# Side-chain swaps in a minibinder against a GAF domain

The site on this GAF domain-containing protein from Actinomycetes posed a mixed chemical problem: tryptophans and aliphatic side chains lay among acidic residues, so a binder had to cover nonpolar surface while accommodating charge. All structures and outcomes here were computed, with a model's score for the interface, rather than an experiment, deciding each comparison.

Target sequence: MIDHDALTSPERLVALAGYDLDSPELRSDLDALCARVAADLEVPISLVTLVLDSAQMNLGQRGIDGTWVSAVGGTPVEWSFCAHSVGNGRPYVVDDMSADPEQRDNPLVRVDGVAAYAGVPLVTGAGHVLGNACVVDVQPHAFSVAELARLEAAAAEALALLEAHRVA

Starting 68-residue minibinder: SLFRYLLSKGISPEDAVEVLRRIFRGHAEKGLDPEESLEEVLEKEDLSPEERRNVEIALEFLRELRSN

Here is the predicted structure of the unmutated complex.
Amino acid sequence: MIDHDALTSPERLVALAGYDLDSPELRSDLDALCARVAADLEVPISLVTLVLDSAQMNLGQRGIDGTWVSAVGGTPVEWSFCAHSVGNGRPYVVDDMSADPEQRDNPLVRVDGVAAYAGVPLVTGAGHVLGNACVVDVQPHAFSVAELARLEAAAAEALALLEAHRVA
Amino acid sequence: SLFRYLLSKGISPEDAVEVLRRIFRGHAEKGLDPEESLEEVLEKEDLSPEERRNVEIALEFLRELRSN
């Protein structure tokens, strides 16, 4: 369940505005991180995301070139798997999207073929969830403890990259 | 990305999100790609002049992206 009060928190939205999201160096570093994560977990897709009140922005990506998501740069918040972590600061994991009562009717699952997701939130020192480091598979995927630990390391790396790119 | 492009053209965040929501709706309901969704919007919806301009700006971006 997505916590819409947490999504629209003014303090969280102010925190999101503190990062220089137009930096080409940030984008390049986040894309490289996503490439490593996708390779390490042997999945086709990895993203680093920012979750706004109305949309998810994809800040770094691997495996979605040529898709509508890449062209748009994100998804509606209502379709976002990453938004599930905003209210509680915990990982969100769905091993089989077609078997999940909440996600099986999501257009990303029904139309685009997303079958599995694991995401670890980017949590600031002040406790705000910015988004996630995550992976997506097009077939069901039982995510292991080791794979989730890899995502935790990726989330820490992504957060460090964002913190190095704050606006003045 | 399309969202950032719209902002760079001076479109408010709220108006940019409305363009994206039309794309999302066409995709969810009909499996349309973004260009197809917005072309259908121009044909079938009764848009204000400002809404039409925003959709046309988005189509410029999407068509340029397809050409590359």

Each variant was made from, and compared with, the best design up to that point, called the working design. Target residues are identified as such; all others belong to the binder.

## F3W and R4P

F3W and R4P, in the first helix, left predicted binding about unchanged. Trp3, like Phe3, only grazed target Val72. Pro4 gave up arginine's salt bridge to target Asp22 and backbone hydrogen bond to target Leu21, at no evident net cost.

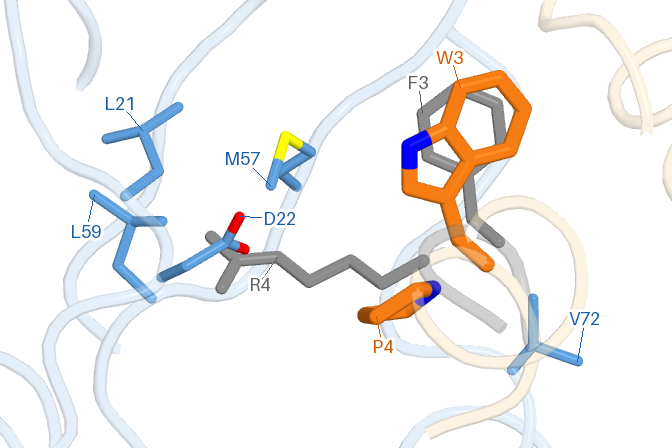
R4P and F3W near target Leu21, Asp22 and Val72, with old side chains gray, new ones orange and target residues blue. In every panel, a dashed line is a polar contact in that particular model; the description keeps to bonds found in a majority of the models.

## V41A and V55I

Together, V41A and V55I were neutral by the score. Neither position, in the third and fourth helices, held a steady target contact before or after, although Ile23 newly packed against target Val72.

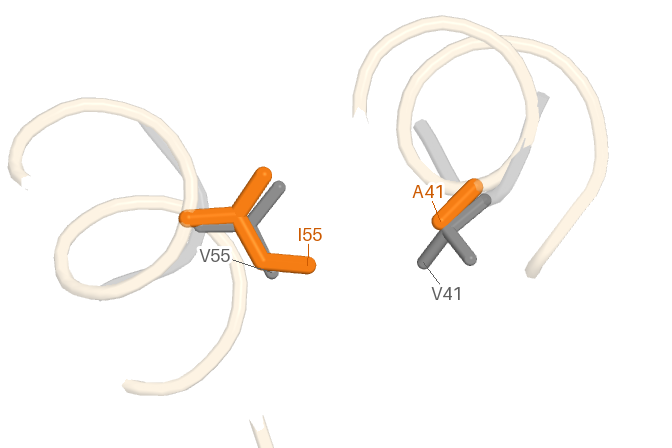
V41A and V55I, with no target residue close enough to draw.

## S1M, F24I and L65K

S1M, F24I and L65K were predicted to weaken binding, and the variant could not be placed confidently. Phe24, in the second helix, had lain against target Trp68, Val72, Thr75, Pro76 and Trp79, while Leu65 had met target Ala71. Losing the ring was one plausible cause.

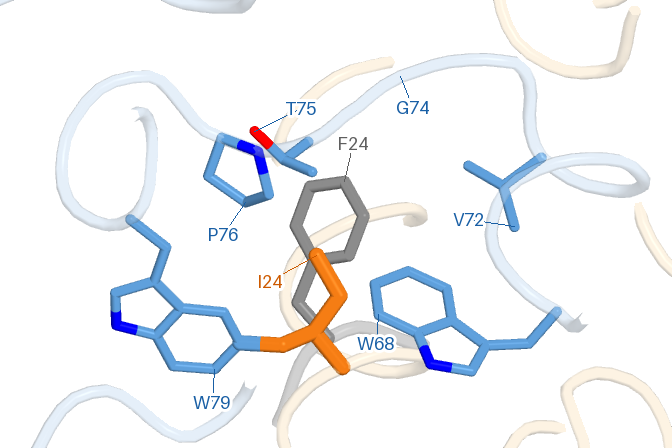
F24I with target Trp68, Val72, Pro76 and Trp79.

## L2K, V17T and L65I

The variant carrying L2K, V17T and L65I was inferior by the score, its pose uncertain. Leu2 had packed against target Val72 and formed backbone hydrogen bonds to it and target Ala71. Lysine may have suited that nonpolar spot poorly, but was not tested alone.

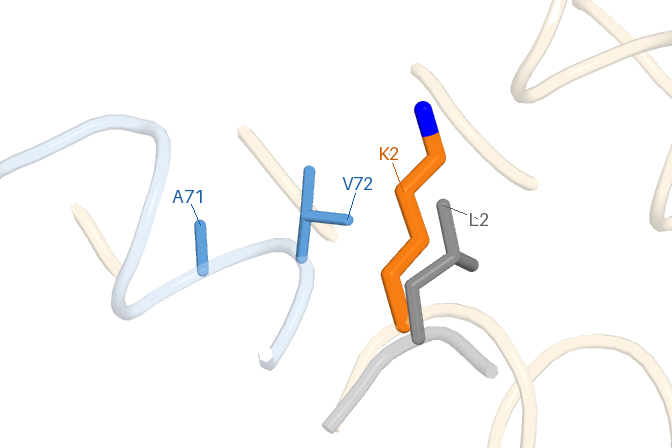
L2K beside target Ala71 and Val72.

## F3S, R4M and F24L

Combining F3S, R4M and F24L was predicted to weaken binding and yielded no reliable pose. The swaps removed two aromatic rings and the charge that had paired with target Asp22; their effects could not be separated.

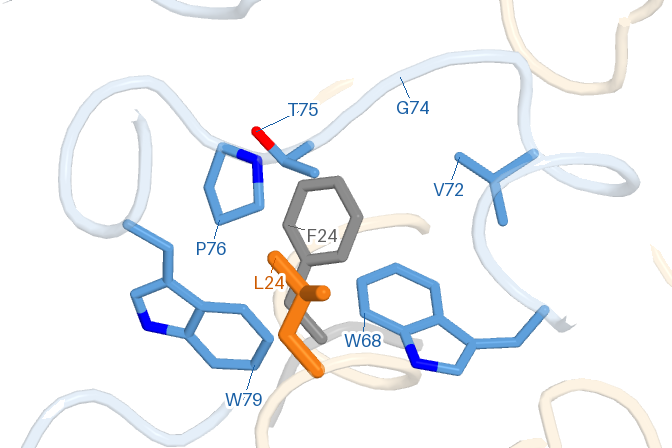
F24L with target Trp68, Pro76 and Trp79.

## H27R

H27R alone was inferior by the score. His27, in the second helix, had hydrogen-bonded to target Trp68 and Asp112 and packed against target Trp79 and Val111. Arginine may have fitted poorly in this setting, but the pose was too uncertain to show why.

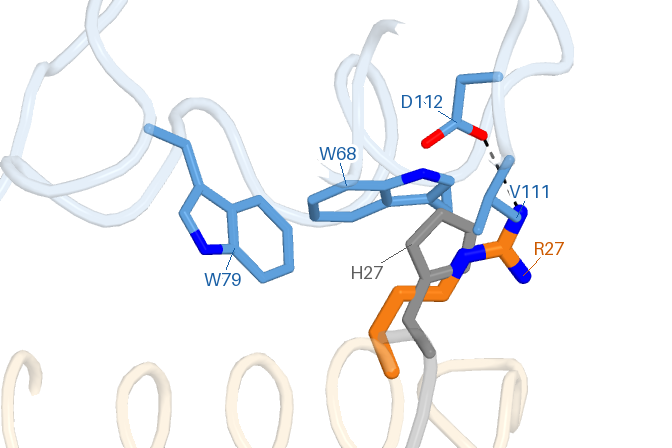
H27R among target Trp68, Trp79, Val111 and Asp112.

## L20Y

L20Y made little difference to predicted binding. Tyrosine kept leucine's packing against target Val72 and hydrogen-bonded to its backbone, while Leu2 lost its bond to target Ala71, perhaps offsetting the gain.

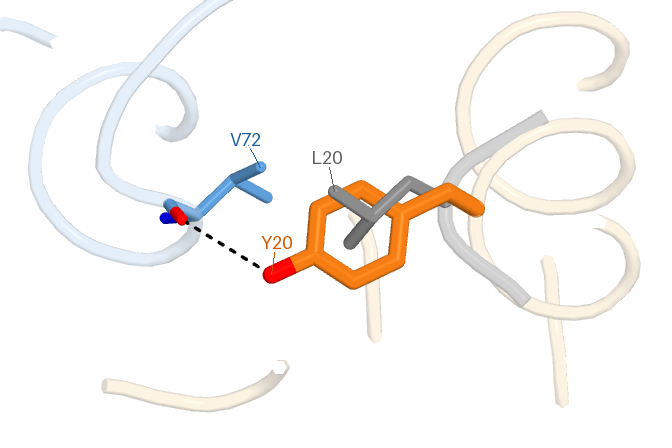
L20Y beside target Val72.

## S1R and F24E

S1R with F24E was far inferior by the score, and its placement was unresolved. Ser1 had hardly met the target, so the likelier cause was a carboxylate replacing the ring that had contacted both target tryptophans, near acidic target Asp112.

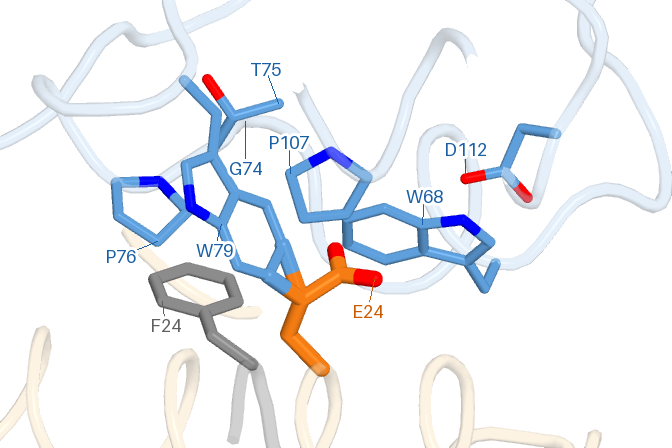
F24E with target Trp68, Trp79 and Asp112.

## L7M and F24H

L7M and F24H were predicted to strengthen binding greatly and entered the working design. His24 kept a ring against target Trp68 and Trp79, reached target Val111 and hydrogen-bonded to target Asp112, while His27 lost several contacts. Met7 brushed target Met57, where Leu7 had made no steady contact. Phe3 and Val17 newly packed against target Ala55, and Val17 also against target Pro76. The gain may have reflected this broader reseating, and neither swap could be credited alone.

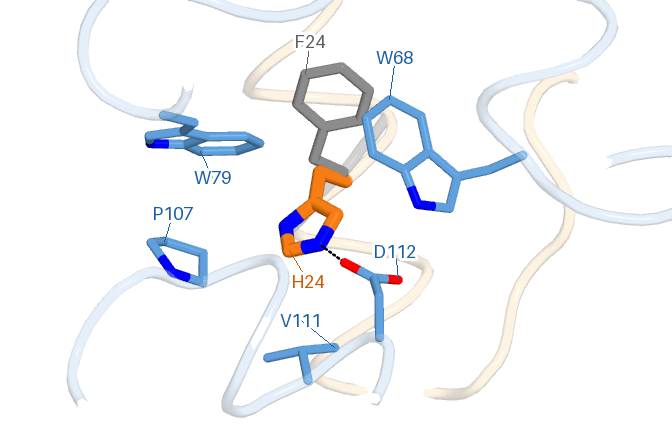
F24H with target Trp68, Trp79 and Asp112, the old binder overlaid on the new pose.

## K9E, P13I and H27R

K9E, P13I and H27R proved superior by the score, and all were kept. Position 9 stayed off the target, whereas Ile13 gained nonpolar packing against target Leu52. Arg27 replaced histidine's hydrogen bond to target Asp112 with a salt bridge and packed against target Trp68 and Val111, while His24 lost its bond to that aspartate. Since H27R alone had been inferior earlier, its value probably depended on the surrounding swaps.

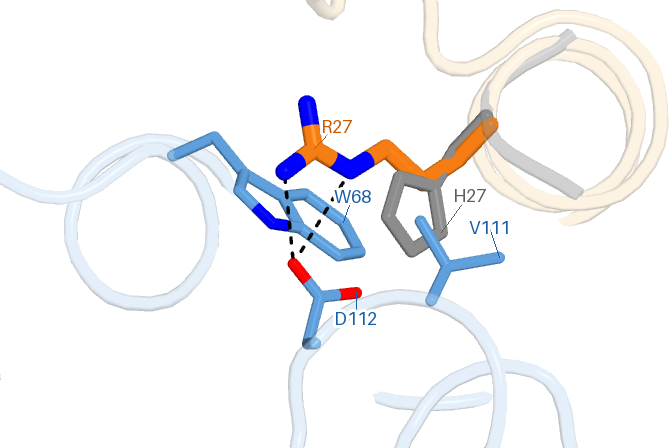
H27R with target Trp68, Val111 and Asp112, the old binder overlaid on the new pose.

## F3Y

F3Y was predicted to weaken binding sharply. Phe3 had by now settled against target Leu52, Ala55, Met57 and Gly73. Tyr3 lost the alanine and glycine contacts, and Met7 and Ile13 also lost their packing. The added hydroxyl apparently disturbed a snug, largely nonpolar fit that the starting design, which tolerated tryptophan here, had lacked.

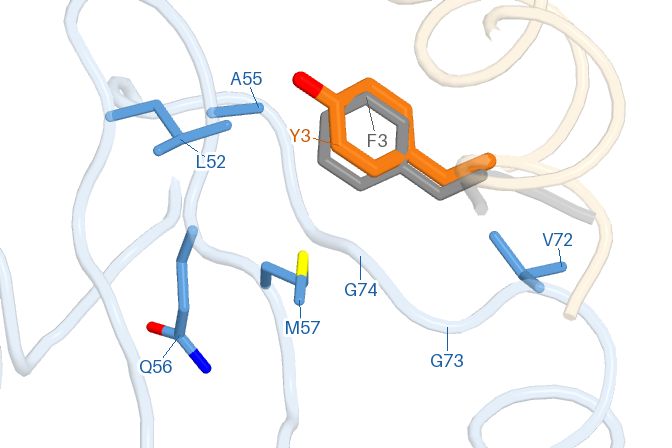
F3Y among target Leu52, Ala55, Met57 and Gly73.

## R4Q, V17I and A28M

By the score, R4Q, V17I and A28M were far inferior, leaving no dependable pose. Glutamine could not preserve the salt bridge to target Asp22. The other swaps added bulk where Val17 had met target Ser54 and Ala55, and Ala28 target Pro107. Either lost charge or crowding could have contributed.

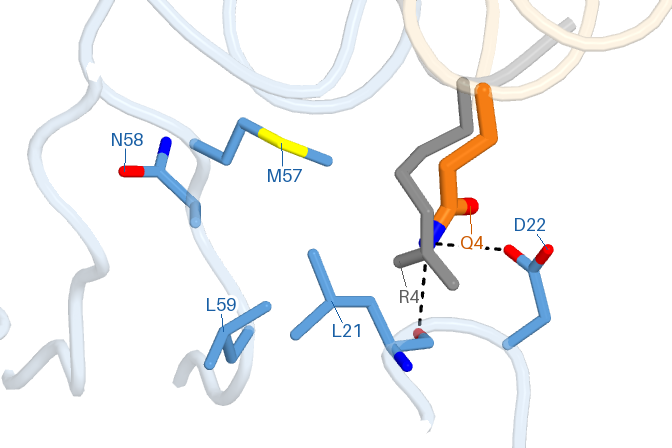
R4Q near target Leu21, Asp22 and Met57.

## H24F

Restoring phenylalanine with H24F was predicted to strengthen binding, and the swap was carried forward. Phe24 kept histidine's contacts with target Trp68, Pro76 and Trp79 and added target Thr75 and Leu108. With Arg27 now engaging target Asp112, the larger, nonpolar ring probably suited this position better.

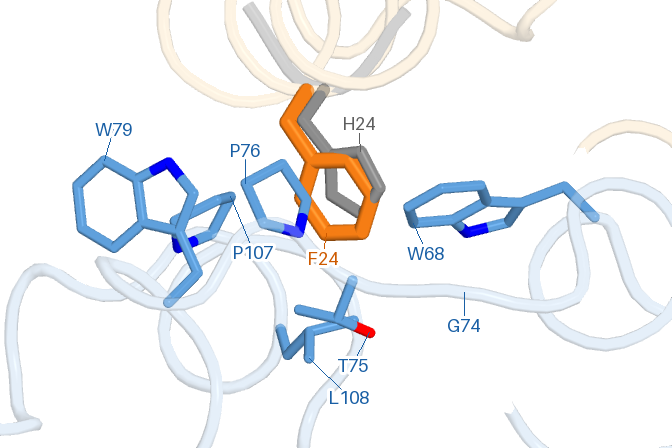
H24F with target Trp68, Thr75, Pro76, Trp79 and Leu108.

## F3R and F24E

The pair F3R and F24E was far inferior by the score and could not be positioned with confidence. Both put charge where phenylalanine had covered nonpolar surface, one around target Leu52 and Met57, the other at the target tryptophans.

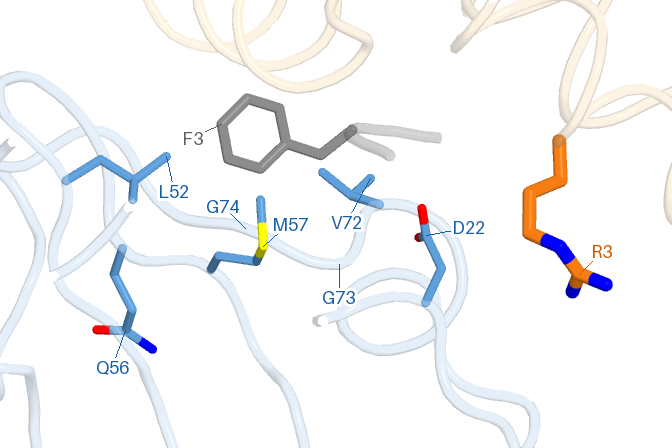
F3R near target Leu52, Met57 and Val72, the variant overlaid on the earlier design's pose.

## L20N

L20N was predicted to weaken binding greatly. Leu20 had packed against target Val72, Gly74 and Pro76. Asparagine still touched the valine and proline and hydrogen-bonded to the glycine backbone, but Val17 lost target Ala55. The new bond probably could not repay burying a small polar amide, whereas the earlier tyrosine had retained nonpolar bulk.

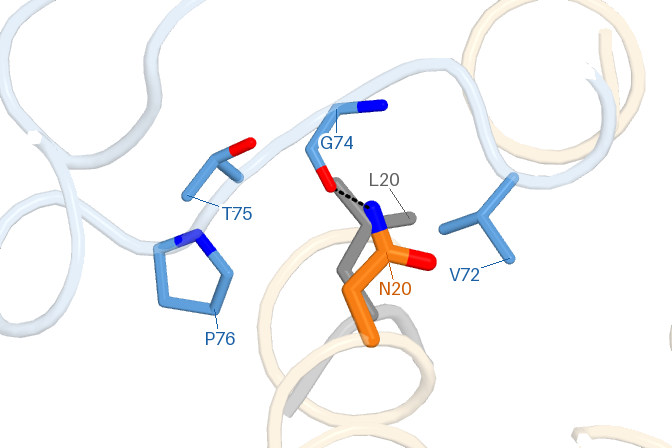
L20N with target Val72, Gly74 and Pro76.

## S1H and R27V

With S1H and R27V, the variant was far inferior by the score. His1 gained hydrogen bonds to the backbone of target Asn58 and Gly73, but Val27 kept only target Trp68, losing the salt bridge to target Asp112. Arg4 also lost its pairing with target Asp22 and approached the target's own, like-charged Arg27. These electrostatic changes may have outweighed the new bonds.

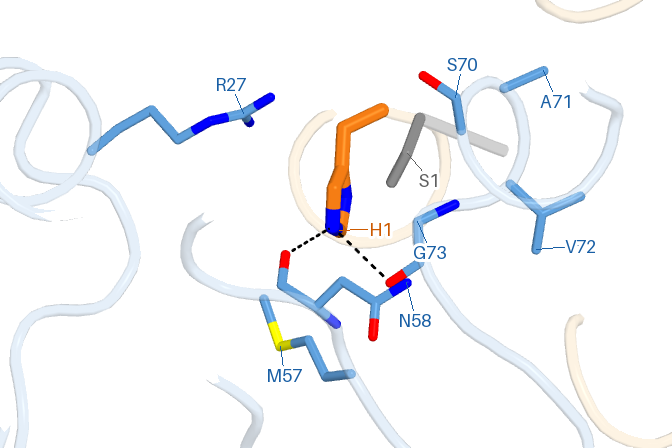
S1H near target Asn58 and Gly73.

## F24L and A28G

F24L and A28G together were predicted to weaken binding. Leu24 retained both target tryptophans and reached target Pro107, but lost target Thr75, Pro76 and Leu108. Gly28 kept the backbone hydrogen bond to target Arg110 without alanine's packing against target Pro107. Thinner nonpolar coverage, or glycine loosening the helix, could have explained the decline.

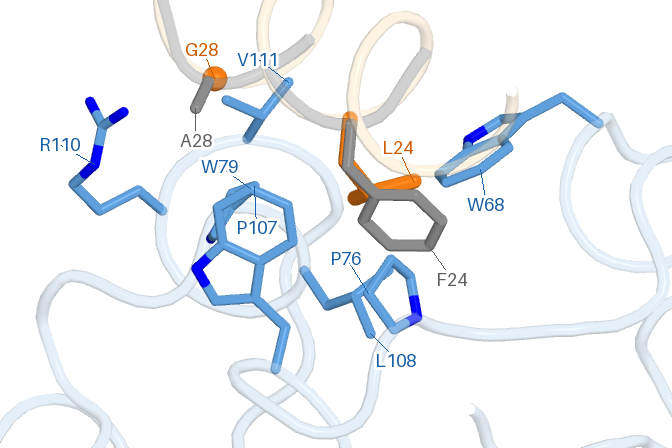
F24L and A28G with target Trp68, Trp79, Pro107 and Arg110.

## R27K

R27K was inferior by the score. Lysine preserved the salt bridge to target Asp112 and touched more target residues, so the contacts did not explain the result. Arginine's flat guanidinium may have suited the space beside target Trp68 better.

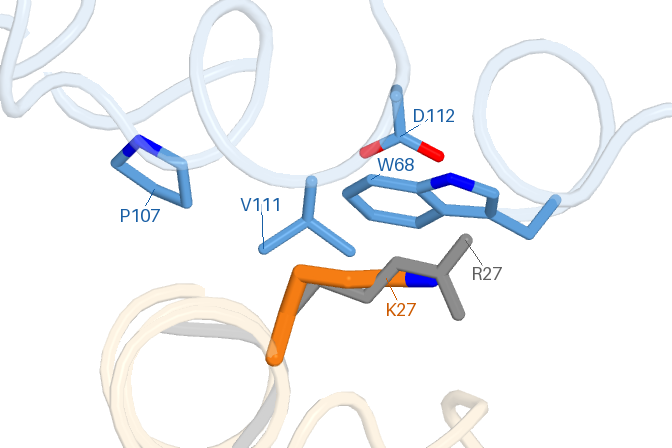
R27K among target Trp68, Pro107, Val111 and Asp112.

## R21H and R27K

Pairing R21H with R27K was predicted to weaken binding severely. His21 traded arginine's salt bridge to target Glu78 for hydrogen bonds to target Ser54, and Lys27 no longer paired with target Asp112. Arg4 again approached target Arg27. The drop exceeded that for R27K alone, suggesting that Arg21 helped hold the interface in place.

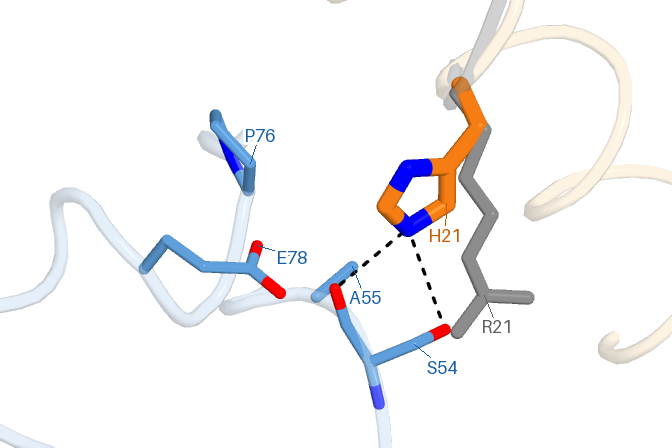
R21H with target Ser54, Pro76 and Glu78, the old binder overlaid on the new pose.

## The final design and what the site favored

The best design carried L7M, K9E, P13I and H27R, with Phe24 restored. It was far superior to the start by the score, and its interface was predicted with confidence.

Final sequence: SLFRYLMSEGISIEDAVEVLRRIFRGRAEKGLDPEESLEEVLEKEDLSPEERRNVEIALEFLRELRSN

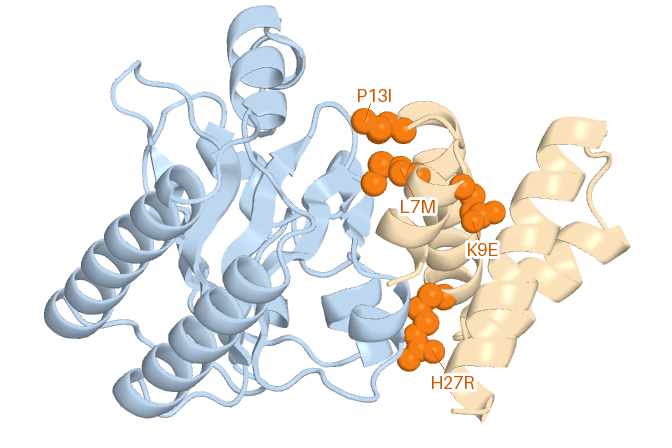
The final complex, with the target pale blue, the binder pale orange and side chains differing from the start as orange spheres.

The predictions favored a nonpolar center built from the binder's first two helices. Position 24 favored a ring against target Trp68 and Trp79, ultimately phenylalanine over histidine. Position 3 favored phenylalanine against target Leu52, Ala55 and Met57, and position 20 needed nonpolar bulk against target Val72. Leu2, Ile13, Val17 and Ala28 extended this packing, although their individual contributions were not isolated.

Around that center, the predictions favored arginines facing the target's acids: Arg21 at target Glu78 and, once the surrounding swaps were present, Arg27 at target Asp112. Arg4 paired with target Asp22, though it had seemed dispensable at the start.

In the developed interface, the predictions disfavored charged or aliphatic residues at position 24, tyrosine or charge at 3, a small polar residue at 20, and lysine or valine at 27. New hydrogen bonds generally did not compensate for lost nonpolar packing or salt bridges.